# Editing a minibinder against TsaB

The starting design is an 82-residue minibinder with three helices, modelled against TsaB from Planctomycetota, the dimerization subunit of the tRNA threonylcarbamoyltransferase complex.

Target: MKVLGIETSGLVGSVALCEDSSTLEERSFDRGMRHGKALVSSLEDMFKSLGVEPDEIGLIAVSSGPGSYTGLRVGIACAKAMAYTLGKPLVAVSTLDVLAENAPTNETTVCPVLDARREQVYARIYKRSGALWRRSSGLMVIYPRKLLELLPRPLLIFGDGAAKYREVFAVDGVTFGGGEMGMARASAVARLGRAAFERGEIIDPYRLQPLYMRVPEAEEKWEAHRKGSGST

Starting design: MPPKGDIRELFKDFLFMFFKGSGDGSDDYEEIFEKATEEMDEILEELREKGLITEEQKERAREFFQQTAEEALEDKEEEEEE

This is the structural model for those sequences.
Amino acid sequence: MKVLGIETSGLVGSVALCEDSSTLEERSFDRGMRHGKALVSSLEDMFKSLGVEPDEIGLIAVSSGPGSYTGLRVGIACAKAMAYTLGKPLVAVSTLDVLAENAPTNETTVCPVLDARREQVYARIYKRSGALWRRSSGLMVIYPRKLLELLPRPLLIFGDGAAKYREVFAVDGVTFGGGEMGMARASAVARLGRAAFERGEIIDPYRLQPLYMRVPEAEEKWEAHRKGSGST
Amino acid sequence: MPPKGDIRELFKDFLFMFFKGSGDGSDDYEEIFEKATEEMDEILEELREKGLITEEQKERAREFFQQTAEEALEDKEEEEEE
């Protein structure tokens, strides 16, 4: 089964086409291309390069966040459009799960950390369980010093939030991963998405929403309005 | 074939797709839905221009997402009439 991965949560976006356990191709594109044109052009180039028709896809997997608001919006809209138009199943994968896949397999505990603005970070703790990274905490939106209090030690920390607040995390038992570990990859989205599909975690394309917990004022106003309207 | 979703989730999804740093406090939901629909239409047109979907697929998806947005807007307006 061919799986399309779409990853647009950070400064560099990517797309990948995977078959079984193999990445057939992965293409990155630059944040400077804020519109869907860069994403769609990368998709076109990848399909042409491989000689694969879009209808040959068996599954579309997309990173749903947390991450860049504008980046996630474009990637999710594209994934929804393709899933609906091609009649293909869609799965969502957490950005932090995708980042955990970048960690070396000889590590036992890892924590990807993303900048969440307002002096906070997005983070989740993972422990190695056989061949898999398993979530060892919930998704956190947290101040760096509070996160430090919760970190089991020893562990590997990485991502742009770890880099930004390095002075806070530079303590005994905390090792820093390289900068490339903080780049979510579409090939990992496809791999994790296939596993989610095999567990029956298919998402209705029009019900997919970005997980962006630090939202603009307009969304906060909308949620306040919805809450004031009734029984939800 | 996509099933109907929770109307509140569809409305939240469209608002989220529209949020371009709108810290100006706009709460005109019709304008928000209009801009969200325009962004989806742009992505659908780009997919068609690049040969990733057909014209027929594009038009069908356009109708679906527009209808979904209209249903979400109508549900929101009903909640506000109390």

Binder helices 2 and 3 and their connecting loop lie along a largely hydrophobic target surface that includes Val40, Phe47, Ala77, Met82 and Tyr84. Binder Glu39 forms a salt bridge with target Arg73, while the N-terminus and helix 1 reach target Tyr206, Tyr69 and Glu219.

All structures and changes in binding here are computed, not measured. Each trial edits the working design, meaning the best so far, and is compared with it.

## Trial 1: F16Y/F64Q

Q: Binder Phe16 in helix 1 grazes target Glu219, and Phe64 in helix 3 rests against target Tyr84 and Tyr206. Is F16Y/F64Q a stronger or weaker candidate?

A: Neither; it is predicted to be equivalent. Tyr16 meets target Gln209, and Gln64 only brushes Tyr84. New helix 1 contacts with target Ile76, Lys80 and Leu208 may offset the lost ring.

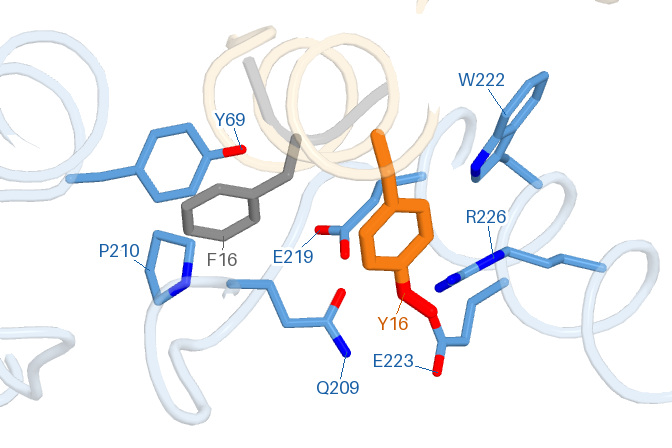
F16Y near target Tyr69, Gln209 and Glu219, with the old side chain gray, the new one orange and target residues blue. Each close-up shows one of several predicted models, with close polar atoms joined by dashes; a bond that most other predictions lack is treated as absent in the text.

## Trial 2: K12R

Q: Binder Lys12 in helix 1 has no lasting target contact. Does K12R bind more tightly?

A: No, just as tightly, by prediction. The binder repositions, but arginine keeps the same charge and likewise finds no partner.

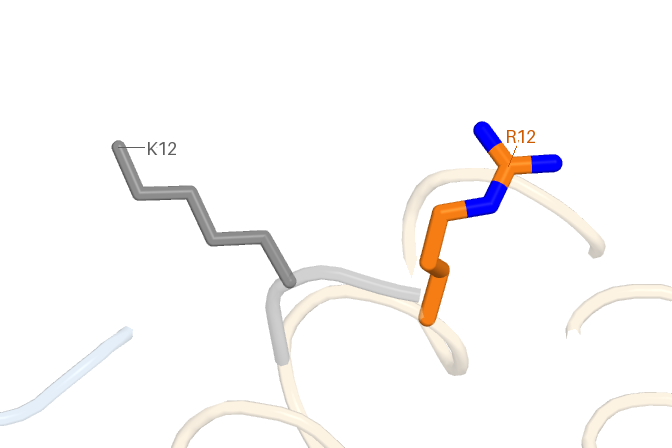
K12R, with no target residue close enough to draw.

## Trial 3: P2F/F16A

Q: Binder Pro2, in the N-terminal loop, leans on target Tyr206, and Phe16 grazes Glu219. Will the target be bound less tightly after P2F/F16A?

A: No, equally tightly in the model. Phe2 finds no partner, Ala16 skims target Tyr69, and binder Leu10 leaves Tyr206 as the binder moves. Neither original side chain seems essential.

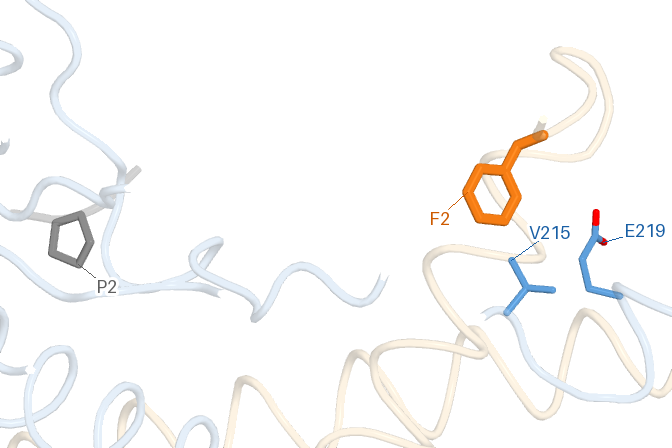
P2F, with target Val215 and Glu219.

## Trial 4: F16Y

Q: F16Y alone adds a hydroxyl to the binder ring that grazes target Glu219. How will complex formation respond?

A: It is predicted to be unaffected. Tyr16 holds no steady contact, suggesting a peripheral position. Binder Lys50 gains a salt bridge with target Glu44, without evident benefit.

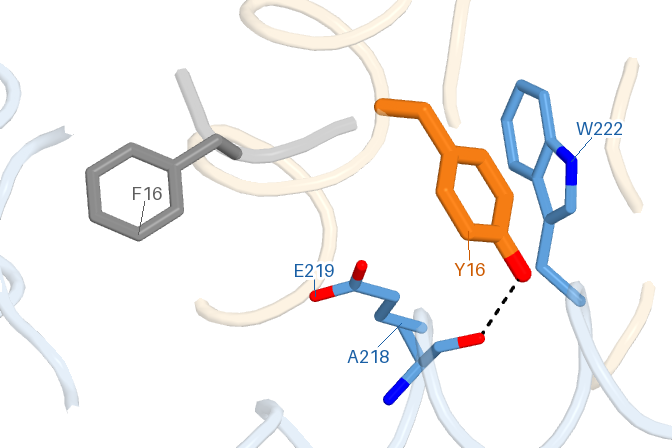
F16Y, with target Ala218, Glu219 and Trp222.

## Trial 5: P2E/G23S

Q: Binder Pro2 touches target Tyr206, while loop residue Gly23 has no steady partner. Should I prioritize P2E/G23S?

A: No particular reason; predicted binding is unchanged. Neither new residue engages the target, though the binder resettles and its Met17 reaches target Ile76. Pro2 again looks dispensable.

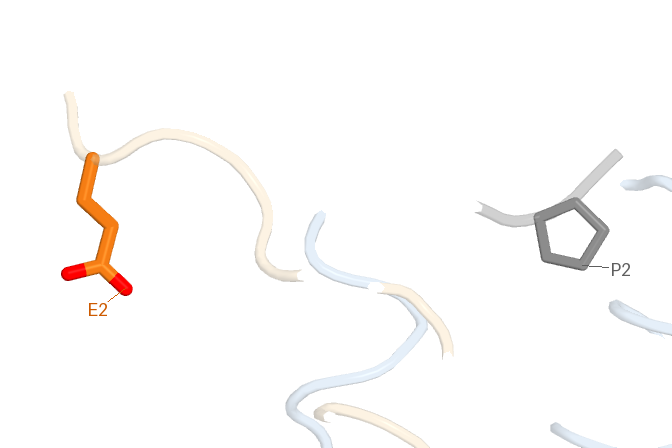
P2E, with no target residue near enough to show.

## Trial 6: P3V

Q: Binder Pro3 lies against target Asp204, and its backbone hydrogen-bonds to Tyr206. Is P3V positive, negative or null for affinity?

A: Null, the prediction says. Val3 only skims target Ala83 and Lys88, so the tail's original attachment probably contributes little.

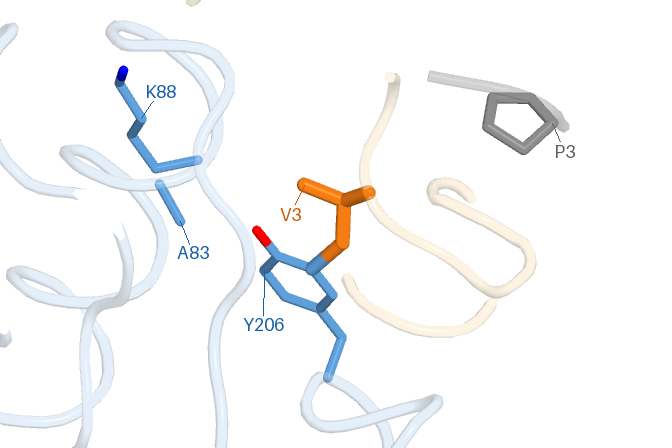
P3V, with target Ala83, Lys88 and Tyr206.

## Trial 7: M40Y

Q: Binder Met40 in helix 2 covers target Ala77. Does M40Y make a stronger or weaker candidate?

A: Neither, as modelled. Tyr40 spans target Ala77 and Ala81, and the binder shifts, bringing its Phe11 onto target Lys80. The small alanines apparently leave room for a ring without rewarding it.

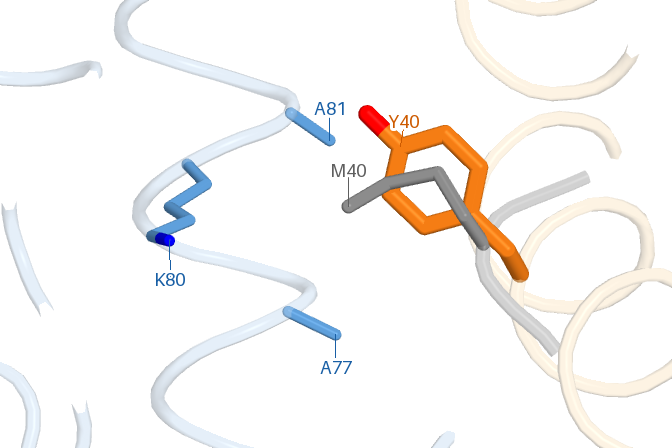
M40Y, with target Ala77, Lys80 and Ala81.

## Trial 8: D13H

Q: Binder Asp13 in helix 1 lightly touches target Gln209. Does D13H tighten binding?

A: No, it is expected to stay about the same. His13 has no stable partner, while binder Phe18 gains target Ile76. The acid seems unnecessary here.

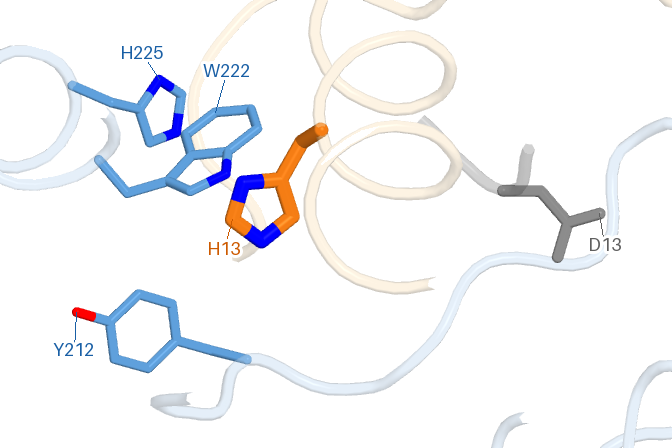
D13H, with target Tyr212, Trp222 and His225.

## Trial 9: K12F/E82T

Q: Neither binder Lys12 nor the C-terminal Glu82 holds on to the target. Does K12F/E82T loosen binding?

A: No, predicted binding is about equal. The binder moves, yet both positions stay unengaged, presumably leaving the new ring no target surface to bury.

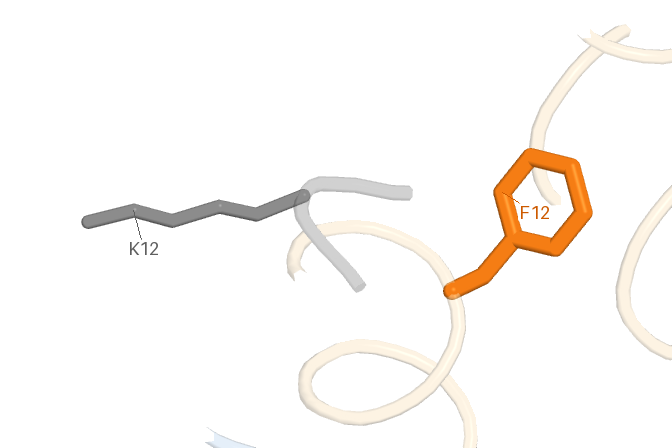
K12F, with no target residue within drawing range.

## Trial 10: F16M/F64W

Q: Binder Phe16 grazes target Glu219, and Phe64 contacts Tyr84 and Tyr206. What does F16M/F64W do to complex formation?

A: It is predicted to be disfavoured. Met16 brushes target Gln209 and Tyr212, while Trp64 keeps both tyrosines and hydrogen-bonds to Tyr84. The binder shifts and gains contacts with target Arg207 and Glu44, but its Gln57 stops packing against Thr85. Tryptophan's bulk may disturb helix 3, although neither edit is tested alone.

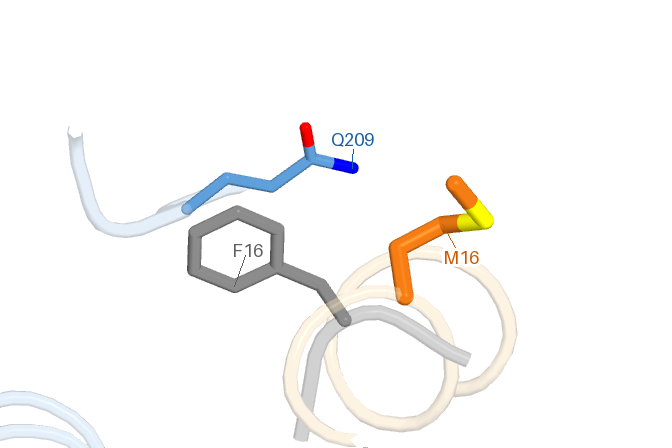
F16M, with target Gln209.

## Trial 11: M40L/L52A

Q: Binder Met40 covers target Ala77, and Leu52, in the loop after helix 2, nestles among target Leu43, Phe47 and Pro54. Is M40L/L52A worth prioritizing?

A: No; predicted binding falls sharply, and the binder cannot be placed reliably. Alanine is probably too short to fill the hydrophobic pocket. Since position 40 tolerates tyrosine, L52A is the likelier cause, but M40L could contribute.

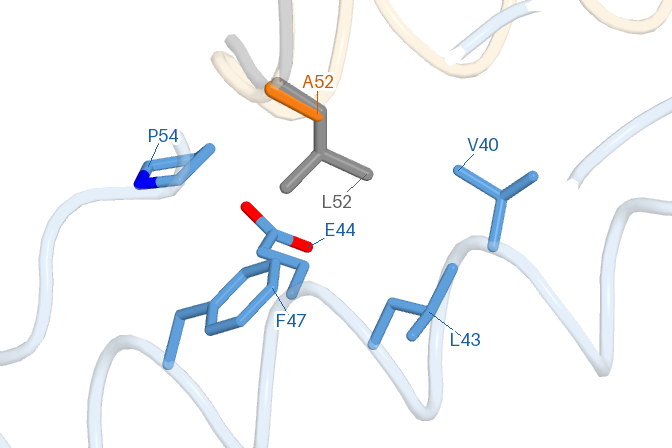
L52A, with target Leu43, Phe47 and Pro54.

## Trial 12: E46N

Q: Binder Glu46 in helix 2 lies against target Lys37 and Val40. Does E46N rate as positive, negative or null for affinity?

A: Most likely null, by prediction. Asn46 keeps only Val40, and in the adjusted placement binder Lys50 pairs with target Glu44. A negative charge appears optional here.

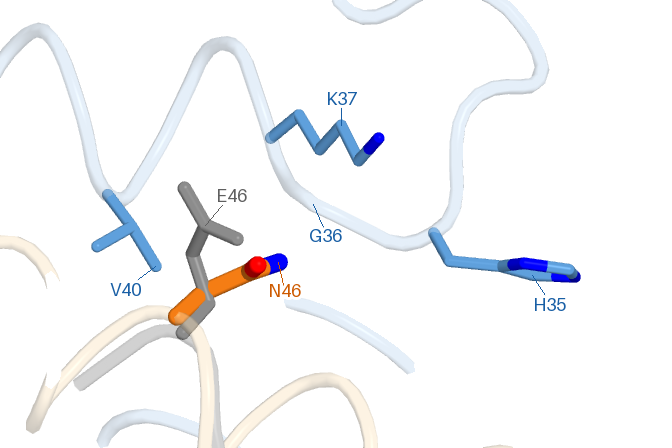
E46N, with target Lys37 and Val40.

## Trial 13: I53R

Q: Binder Ile53, in the loop before helix 3, sits against target Thr85. Would I53R be a stronger or weaker candidate?

A: Far weaker, the model indicates, and no dependable bound arrangement emerges. A long, charged side chain probably suits this mostly nonpolar spot poorly, and may also upset the binder's own packing.

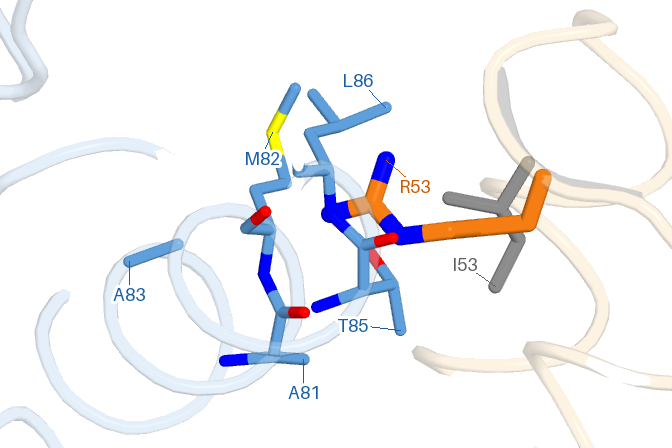
I53R laid onto the earlier design's pose, with target Met82, Thr85 and Leu86.

## Trial 14: F64L

Q: Binder Phe64 touches target Tyr84 and Tyr206. Does the F64L variant bind more tightly?

A: No, about as tightly in the computation. Leu64 retains Tyr84, while helix 1 of the repositioned binder picks up target Tyr206, Lys80 and Ile76. As with glutamine, a ring seems unnecessary at 64.

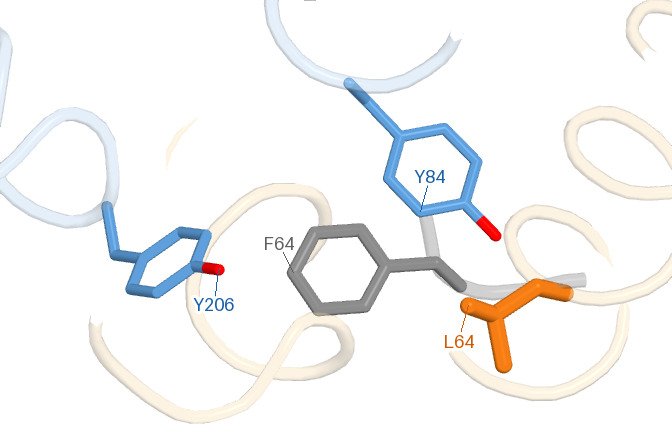
F64L, with target Tyr84 and Tyr206.

## Trial 15: F65Y/E79N

Q: In binder helix 3, Phe65 rests on target Ala81 and Glu79 has no steady partner. Will binding be looser after F65Y/E79N?

A: Yes, it is predicted to be looser. Neither new residue holds the target, though binder Lys20 gains target Tyr69 and Glu219. The hydroxyl may be unwelcome in a nonpolar setting, but E79N cannot be ruled out.

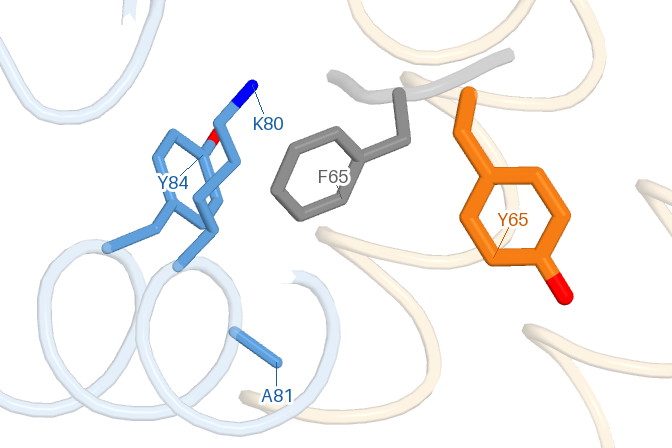
F65Y, with target Lys80, Ala81 and Tyr84.

## Trial 16: Y29L/E46K

Q: In binder helix 2, Tyr29 meets target Trp222, and Glu46 meets Lys37 and Val40. How does complex formation fare with Y29L/E46K?

A: It is predicted to be disfavoured. The binder shifts, Leu29 loses Trp222, and Lys46 keeps both neighbours. The lost aromatic contact or repulsion from target Lys37 could be responsible, despite a new salt bridge from binder Lys50 to target Glu44.

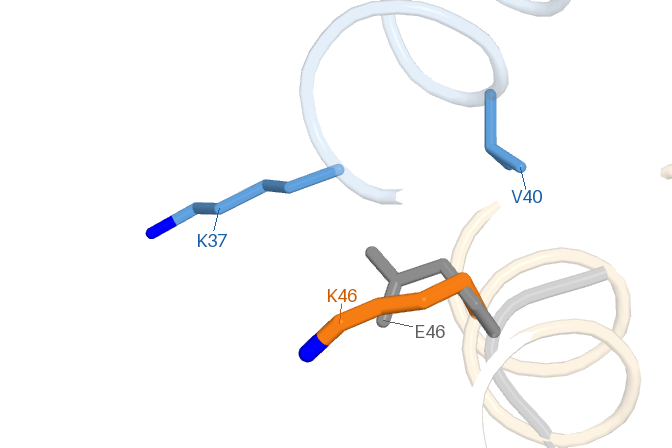
E46K, with target Lys37 and Val40.

## Trial 17: I7Y

Q: Binder Ile7 in helix 1 makes no lasting target contact. Should I7Y be a priority?

A: Yes; predicted binding rises, and this becomes the working design. Tyr7 lies against target Ala83 and Tyr84 and hydrogen-bonds to the Ala83 backbone. The binder resettles, moving its Leu10 from target Tyr206 to Lys80. Tyrosine's reach and hydroxyl plausibly anchor helix 1 where isoleucine cannot.

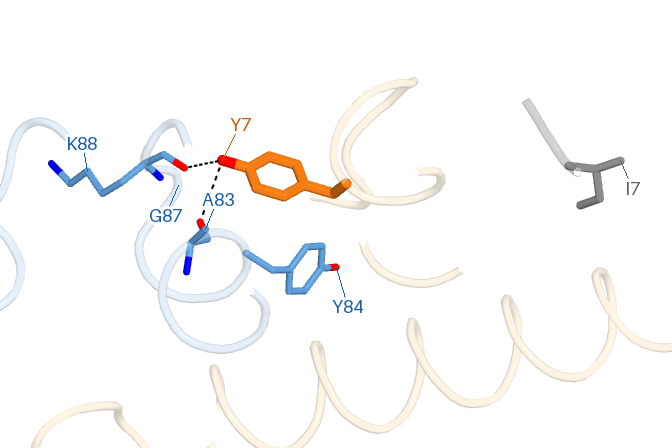
I7Y, with target Ala83, Tyr84, Gly87 and Lys88.

## Trial 18: F19L/S22N

Q: With Tyr7 in place, neither binder Phe19 in helix 1 nor Ser22 in the following loop has a steady target contact. Is F19L/S22N positive, negative or null for affinity?

A: Positive, by prediction, so both edits are carried forward. Leu19 grazes target Glu219, Asn22 grazes Ala218, and binder Asp13 settles against target Leu208. These modest contacts do not clearly explain the gain, and neither edit can take sole credit.

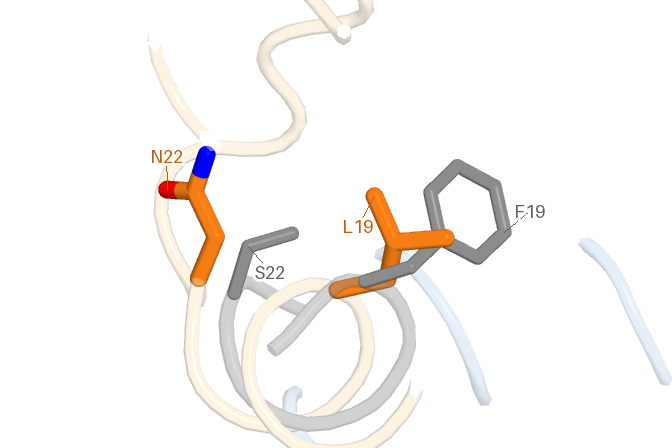
F19L/S22N, with no target residue close enough to draw.

## The final design

The best design overall is I7Y/F19L/S22N, predicted to bind far better than the start, with a confidently modelled interface.

Final design: MPPKGDYRELFKDFLFMFLKGNGDGSDDYEEIFEKATEEMDEILEELREKGLITEEQKERAREFFQQTAEEALEDKEEEEEE

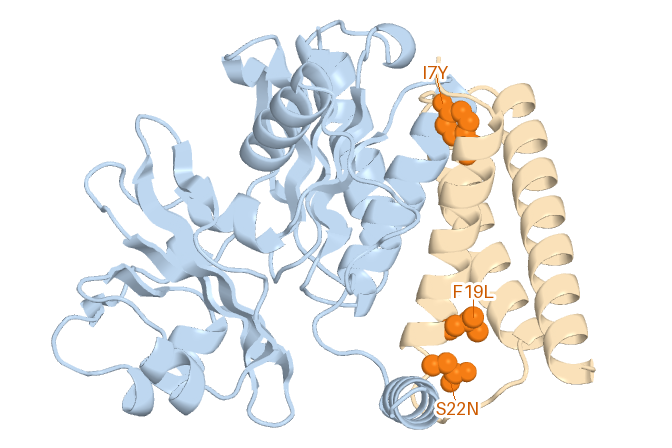
The final complex, with the target pale blue, the binder pale orange and the changed side chains as orange spheres.

## What this target wants

The predictions favour hydrophobic coverage of the target helices. Binder Met40, Ile43, Leu44 and Leu47 cover target Ala77, Cys78, Ala81, Met82 and Val40, while Leu52 fills the pocket of Leu43, Phe47 and Pro54. Keep a sizeable nonpolar side chain at binder position 52 and, next door, Ile53, which starts out against target Thr85. At the polar margins, binder Glu39 pairs with target Arg73 and Gln57 hydrogen-bonds to the Thr85 backbone, though neither is tested by an edit.

In helix 1, the predictions favour tyrosine at position 7, which in the final model hydrogen-bonds to the backbone of target Ala83 and Lys88. Binder Leu10, Phe11, Phe14, Met17 and Phe18 then line the surface around target Arg73, Ile76 and Lys80. Leu19 and Asn22 are supported only as a pair.

Binder positions 2, 3, 12, 13 and 16 look permissive, and 64 accepts leucine. Avoid arginine at 53 and the M40L/L52A pair above all. The predictions also disfavour F16M/F64W, F65Y/E79N and Y29L/E46K, without revealing which edit in each pair is responsible.